Nanobody mutations against a DUF551 domain-containing protein

Target, a DUF551 domain-containing protein: MIDEKKITEASDAYIGYPKEVDEGVETSMRRDAFRAGVEWFKQALWHDASEEPQVAKQILVQWLNEGEVDYEVDWVYPGVDWCIYVKNNNIIKWCYIDNLH

Starting nanobody binder, numbered sequentially along the chain rather than by an antibody scheme: QVQLQESGGGLVQAGGSLRLSCAASGRTDIVSAMGWFRQAPGKEREFVATVRLRNGFTVYADFVKGRFTLSRDNAKNMVYLQMNSLKPEDTAVYYCGASRNNPLSPDPDDYDYWGQGTQVTVSS

The predicted pose of the binder on its target:
Amino acid sequence: MIDEKKITEASDAYIGYPKEVDEGVETSMRRDAFRAGVEWFKQALWHDASEEPQVAKQILVQWLNEGEVDYEVDWVYPGVDWCIYVKNNNIIKWCYIDNLH
Amino acid sequence: QVQLQESGGGLVQAGGSLRLSCAASGRTDIVSAMGWFRQAPGKEREFVATVRLRNGFTVYADFVKGRFTLSRDNAKNMVYLQMNSLKPEDTAVYYCGASRNNPLSPDPDDYDYWGQGTQVTVSS
């Protein structure tokens, strides 16, 4: 689950104060821009399965399990066939575990 | 606590096919992955393919090039290696390995239990 409380806290810290009922349009637009950046980063973390990861790295993969997105943690080992791994296991996206601190 | 028995090896002409089987017995509930390795005389044990039993994920060595297919039958505690388009360089003793906690590793040191091996010989 996405941690909305932490996103809100980070947005408040960036703006300098918590959201107010009567804040100006410019401040409200900056809060919106901050959240748009968060959403972009969440999408940018994921690599398309066509892109092969570096070897000796731990990855989180998204795969289709009977039509539903599911997740698995795997290692990228030298000498294994990435394209076959993707095809046989229905991999659609992946990210490096190190990027999820 | 886990015993593995390979079968299905033999002599075949180049271009032919063989199907290897590995039966697991004993404490099979602790096995998370099963795979195949091979060893030719004077060479190190070489990874071929492995499967995670929970979800069926497979990993193959690059040299396989789509010629081999690894499958499982969890109800029978069996894994199968269908080997097609066999070449003389595929000649080796093929070993089944099982791991208790394996992220689909090609490293033989990540496998806890081993069978005795089955000979595959591919004539030119």

All structures and binding outcomes here are computed predictions, and none has been measured.

1. Q: What do p.Phe57Leu and p.Pro106Ala do to the starting binder? A: They are predicted to weaken binding. In the binder, CDR2 Phe57 lies against target Trp63, Glu72, Tyr85, Asn89 and Ile91, and CDR3 Pro106 against target Tyr77. The mutant cannot be placed reliably, perhaps because it gives up both an aromatic face and a rigid loop residue. The starting sequence remains the working design.

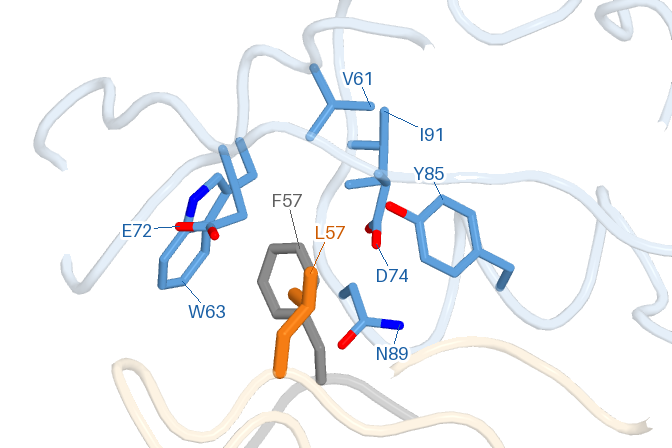
p.Phe57Leu near target Trp63, Glu72 and Tyr85, with the old side chain gray, the new one orange and target residues blue. Dashes in these pictures mark polar contacts in a single prediction; only those that persist from model to model count as bonds in the text.

2. Q: How do p.Pro103Ser and p.Asp107Tyr fare in CDR3? A: The pair is predicted to boost binding greatly. Binder Pro103 rested on target Trp75, whereas serine only grazes target Tyr77. Binder Asp107 had no steady partner, but tyrosine settles against that same Tyr77. The new aromatic contact is a plausible cause, though a more flexible loop could also contribute. Both mutations enter the working design.

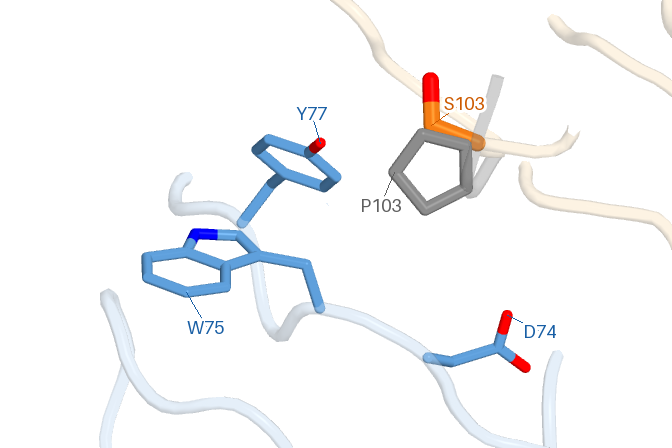
p.Pro103Ser with target Asp74, Trp75 and Tyr77.

3. Q: What follows from p.Ala33Val with p.Val59Phe? A: This mutant scores far below the working design. Binder position 33, in CDR1, has no steady target contact either way. In CDR2, Phe59 keeps valine's contacts with target Val80 and Tyr85 and adds Tyr77. Binder Phe57 gains target Val61, while binder Pro106 loses target Val80. These small shifts do not explain so large a drop. Neither mutation is kept.

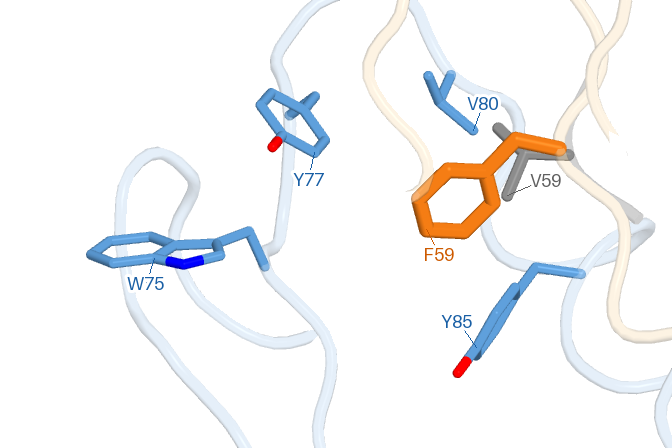
p.Val59Phe among target Tyr77, Val80 and Tyr85.

4. Q: And p.Arg52Phe with p.Val59Ile, both in CDR2? A: The model finds this mutant much less likely to bind, and its position on the target is uncertain. Binder Arg52 formed salt bridges with target Glu72 and Asp74, which phenylalanine cannot do. That loss seems a likelier cause than one extra carbon beside target Val80 and Tyr85. The working design stands.

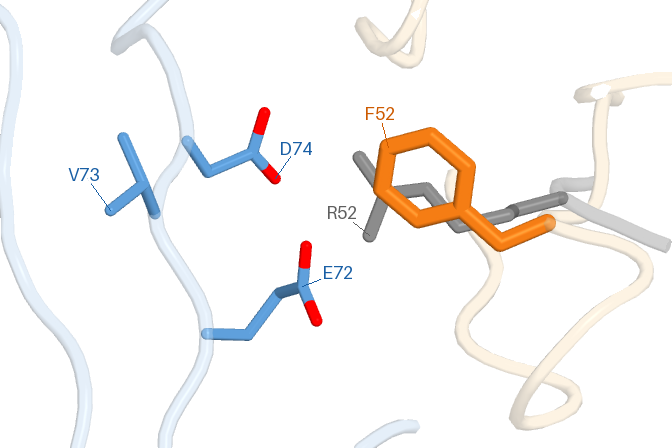
p.Arg52Phe beside target Glu72, Val73 and Asp74.

5. Q: What is the effect of p.Asn55Leu and p.Pro106Ile? A: They are computed to be strongly unfavorable and are dropped. Binder Asn55, in CDR2, touched target Trp63 and hydrogen-bonded to Glu72, while binder Pro106 sat against target Tyr77 and Val80. No dependable complex emerges. Leucine's side chain cannot make the hydrogen bond, and isoleucine lacks proline's backbone constraint, so either could be responsible.

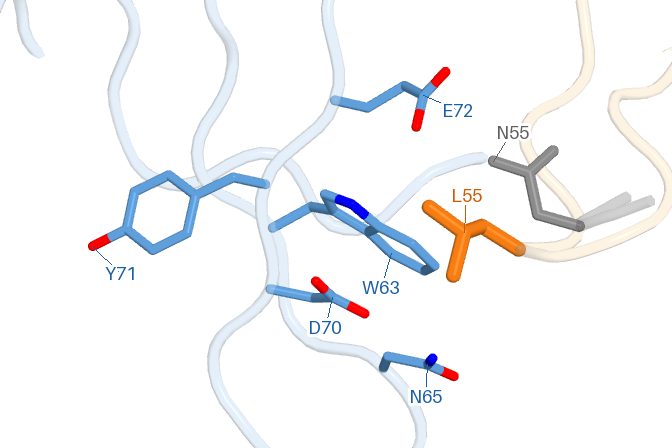
p.Asn55Leu near target Trp63 and Glu72.

6. Q: How does the binder respond to p.Phe57Thr and p.Tyr107Glu? A: Predicted binding falls sharply, and the placement is unreliable. The mutations remove the binder's rings from beside target Trp63 and Tyr85 at one site and Tyr77 at the other. Small threonine and charged glutamate probably cover these aromatic surfaces poorly. Both are set aside.

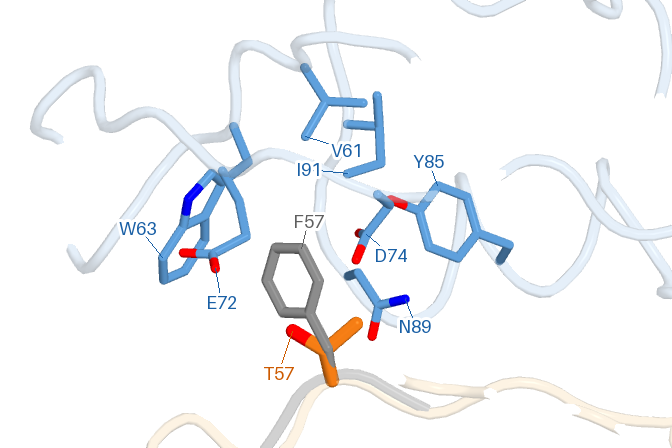
p.Phe57Thr, with the mutant laid onto the earlier design's pose, near target Trp63, Tyr85 and Ile91.

7. Q: Where do p.Asn55Gln and p.Tyr107Phe lead? A: The mutant scores far below the working design and is discarded. Glutamine lengthens the binder side chain that met target Trp63 and Glu72, and phenylalanine removes the hydroxyl from the ring that met target Tyr77. With no trustworthy structure, contacts cannot explain the result, but even conservative changes can carry a large predicted cost.

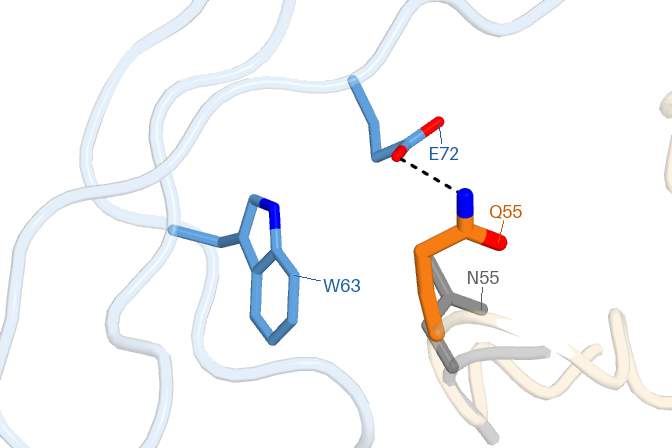
p.Asn55Gln with target Trp63 and Glu72.

8. Q: What about p.Leu104Ile and p.Ser105Arg in CDR3? A: They are predicted to diminish binding severely, leaving the binding geometry unresolved. Binder Leu104 only brushed target Asp74 and Tyr77, and binder Ser105 lay against that tyrosine. Branching near the backbone at 104, or a long charged side chain at 105, may disturb the loop's fit. The working design is unchanged.

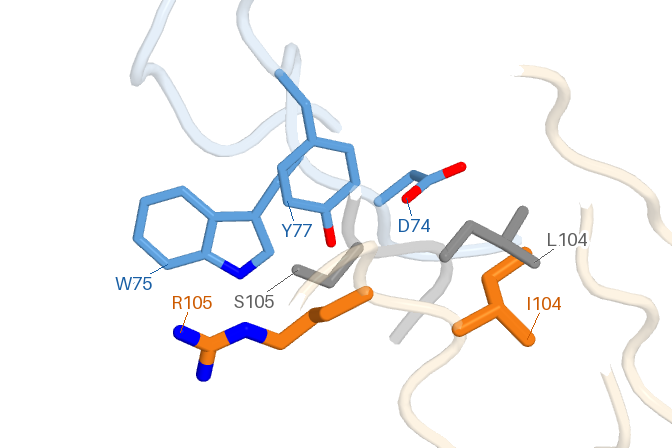
p.Ser105Arg and p.Leu104Ile near target Asp74, Trp75 and Tyr77.

9. Q: How do p.Arg52Tyr and p.Gly56His compare with the working design? A: By the model, the mutant is far less likely to bind, and it finds no convincing placement. Tyrosine can donate a hydrogen bond but lacks the charge that paired binder Arg52 with target Glu72 and Asp74. Binder Gly56 only skimmed target Asn89, and histidine there may strain the CDR2 turn. Neither is retained.

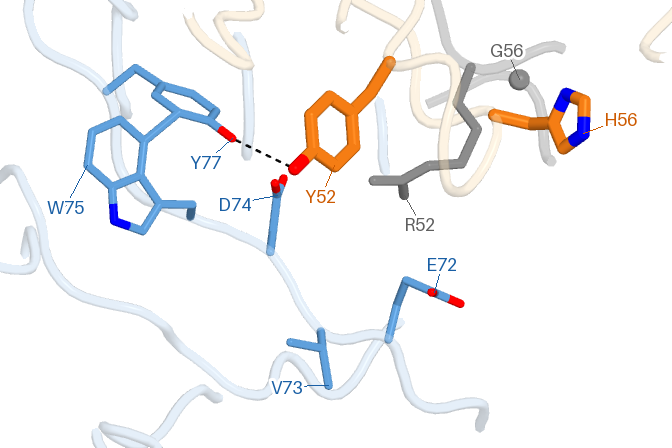
p.Arg52Tyr and p.Gly56His with target Glu72, Asp74 and Tyr77.

10. Q: What happens with p.Phe57Asn and p.Thr58Leu in CDR2? A: The pair is computed to be highly unfavorable. Binder Asn57 retains only target Trp63 and Asn89. Binder Leu58 keeps the backbone hydrogen bond to target Asn89 and adds contact with Asn88. Binder Tyr60 also moves from target Ile84 to Asn88, and binder Asn102 hydrogen-bonds to target Glu72. However, framework Tyr60 and Asp62 lose their backbone-to-backbone bonds to target Asp81 and Gly79, which may outweigh the gains. The mutant is dropped.

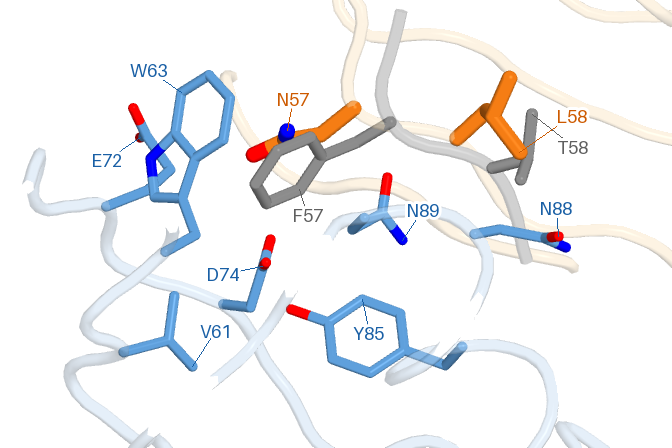
p.Phe57Asn and p.Thr58Leu near target Trp63, Asn88 and Asn89.

11. Q: What comes of p.Asn55Thr with p.Phe57Ile? A: Binding is predicted to weaken. Binder Thr55 still touches target Trp63 but loses the hydrogen bond to Glu72. Binder Ile57 keeps target Trp63, Glu72 and Asn89 but no longer reaches Tyr85 or Ile91. An added hydrogen bond from binder Thr58 to target Asn89 apparently does not compensate. The working design stays.

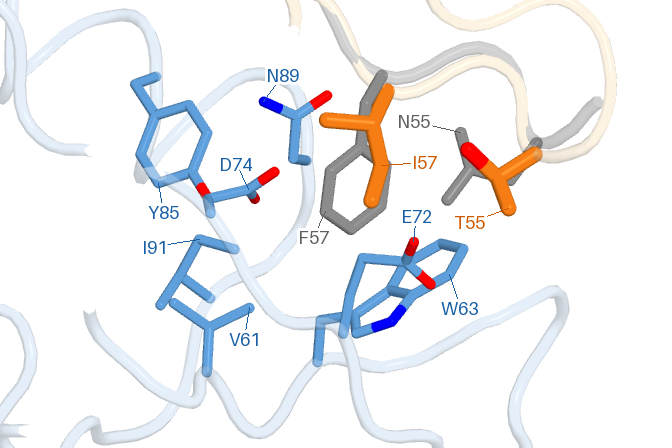
p.Phe57Ile and p.Asn55Thr near target Trp63, Glu72 and Asn89.

12. Q: What does p.Phe57Ile do alongside p.Val59Phe? A: Together they are predicted to strengthen binding. Binder Ile57 again gives up target Tyr85 and Ile91, but binder Phe59 spans target Asp74, Tyr77, Val80 and Tyr85. Binder Thr58 adds a hydrogen bond to target Asn89, and binder Leu104 gains a backbone hydrogen bond to target Tyr77. Each mutation scored lower with a different partner, so the smaller residue at 57 may make room for the ring at 59. Both join the working design.

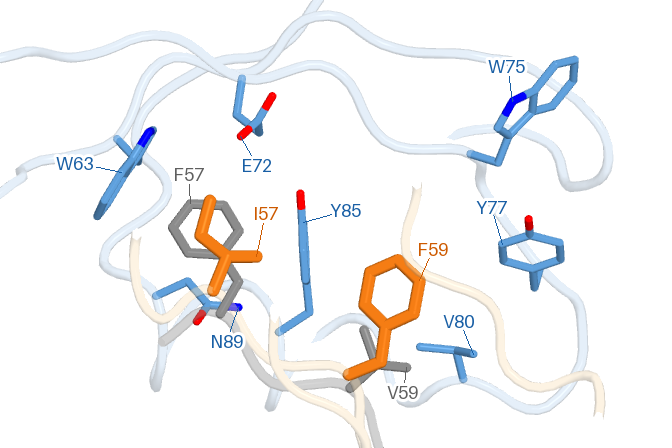
p.Phe57Ile and p.Val59Phe among target Trp63, Tyr77, Val80 and Tyr85.

13. Q: What is the outcome of p.Thr58Gln and p.Asn102Asp? A: The mutant scores above the working design and replaces it. Binder Gln58 keeps the backbone hydrogen bond to target Asn89 but loses threonine's additional one. In CDR3, Asn102 scarcely reached target Glu72, and aspartate now puts a negative charge near it, which would normally repel. The contacts do not account for the gain.

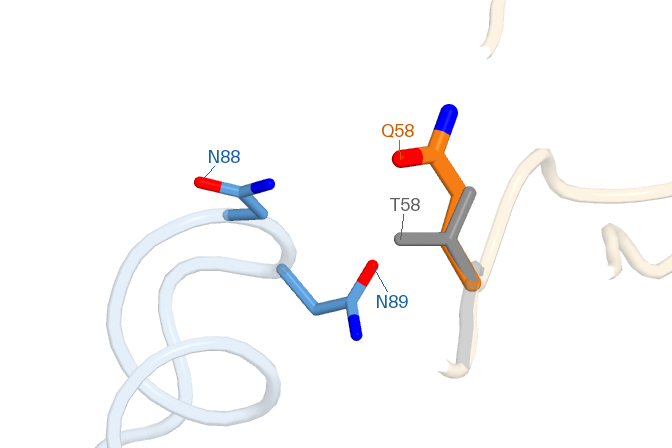
p.Thr58Gln beside target Asn88 and Asn89.

14. Q: What if p.Ile57Phe and p.Phe59Val restore the original residues? A: The reversal is computed to be unfavorable. Binder Phe57 regains target Tyr85 and Ile91, and binder Gln58 hydrogen-bonds to target Asn88, but binder Val59 cannot reach target Asp74 or Tyr77. Binder Leu104 loses its bond to target Tyr77, and binder Arg52 and Asp102 sit less closely against target Glu72. This supports Ile57 and Phe59 as a pair, and they stay.

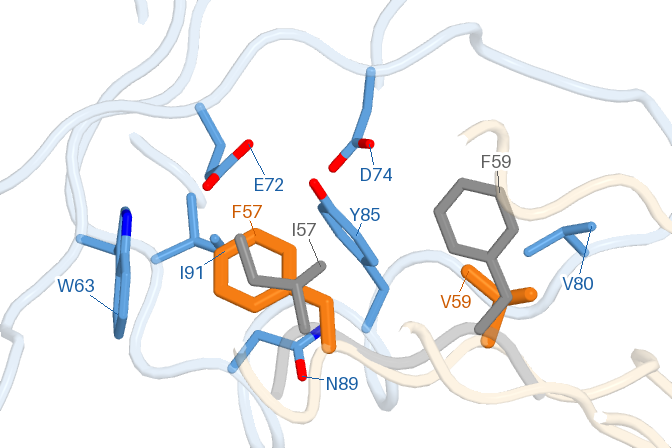
p.Ile57Phe and p.Phe59Val among target Trp63, Val80, Tyr85 and Ile91.

15. Q: How do p.Arg52Asp and p.Leu104Gln perform? A: They are predicted to diminish binding greatly. Binder Asp52 makes no steady contact, so the salt bridges to target Glu72 and Asp74 vanish, as does binder Arg54's bridge to Glu72. Binder Gln104 loses the backbone bond to target Tyr77. New contacts from binder Phe47, Asn55 and Ile57 to target Val80, Glu72 and Tyr85, respectively, seem a poor exchange for the charge pairing. Neither mutation is adopted.

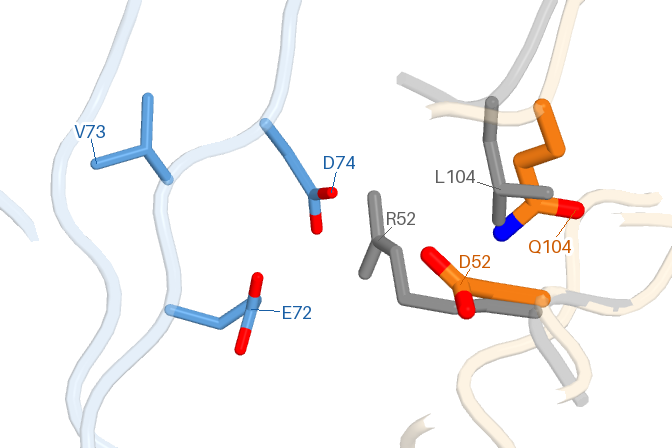
p.Arg52Asp and p.Leu104Gln with target Glu72, Val73 and Asp74.

16. Q: What results from p.Asn55Arg and p.Leu104Val? A: The mutant scores far below the working design, with no reliable arrangement on the target. Arginine might complement target Glu72 in charge, yet be too long for binder Asn55's place beside target Trp63. Valine may alter the loop shape that let binder Leu104's backbone bond to target Tyr77. Both are left out.

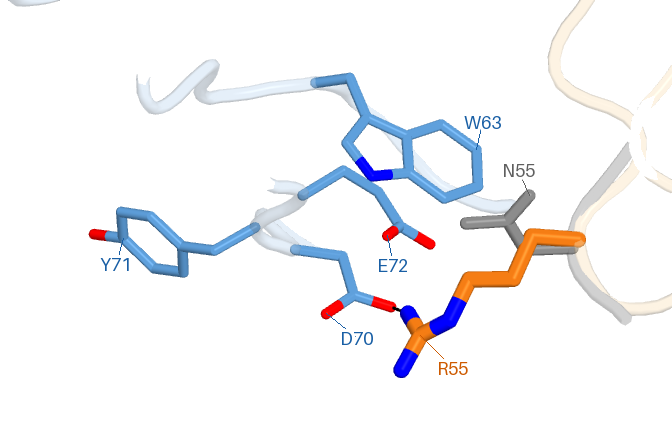
p.Asn55Arg near target Trp63, Asp70 and Glu72.

The best design overall is mutant 13, which carries p.Phe57Ile, p.Thr58Gln, p.Val59Phe, p.Asn102Asp, p.Pro103Ser and p.Asp107Tyr. It scores far above the starting binder, and its interface is predicted with confidence.

Final binder: QVQLQESGGGLVQAGGSLRLSCAASGRTDIVSAMGWFRQAPGKEREFVATVRLRNGIQFYADFVKGRFTLSRDNAKNMVYLQMNSLKPEDTAVYYCGASRNDSLSPYPDDYDYWGQGTQVTVSS

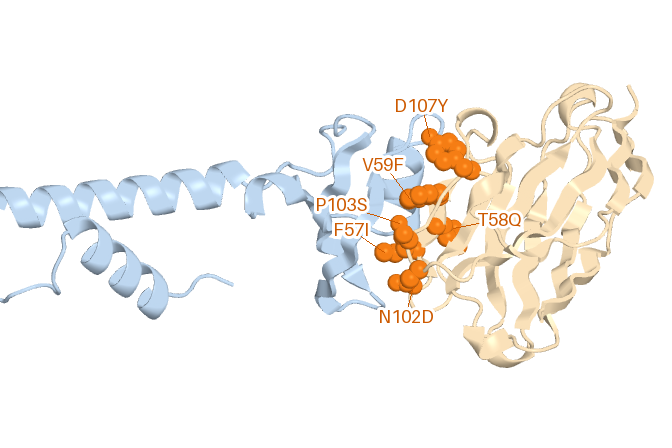
The whole final complex, with the target pale blue, the binder pale orange and side chains that differ from the start as orange spheres.

What does this target want from a binder? The predictions favor positive charge facing the acidic strand that bears target Glu72 and Asp74, supplied by binder Arg52 and Arg54. Beside them, they favor compact, polar Asn55, which touches target Trp63 and hydrogen-bonds to Glu72. They also favor isoleucine at binder position 57, against target Trp63, paired with phenylalanine at 59, across target Tyr77, Val80 and Tyr85.

In CDR3, the preferred arrangement surrounds target Tyr77 with aromatic Tyr107, rigid Pro106 and a backbone bond from Leu104. Further backbone bonds join binder positions 58, 60 and 62 to target Asn89, Asp81 and Gly79, so changes nearby should preserve that alignment.

The predictions argue against removing the charge at binder position 52, putting small polar residues at 57, or replacing Asn55, Leu104, Pro106 or Tyr107. Every mutant changed two residues, however, so these preferences are inferred from combinations, and a mutation that scores lower with one partner can score higher with another.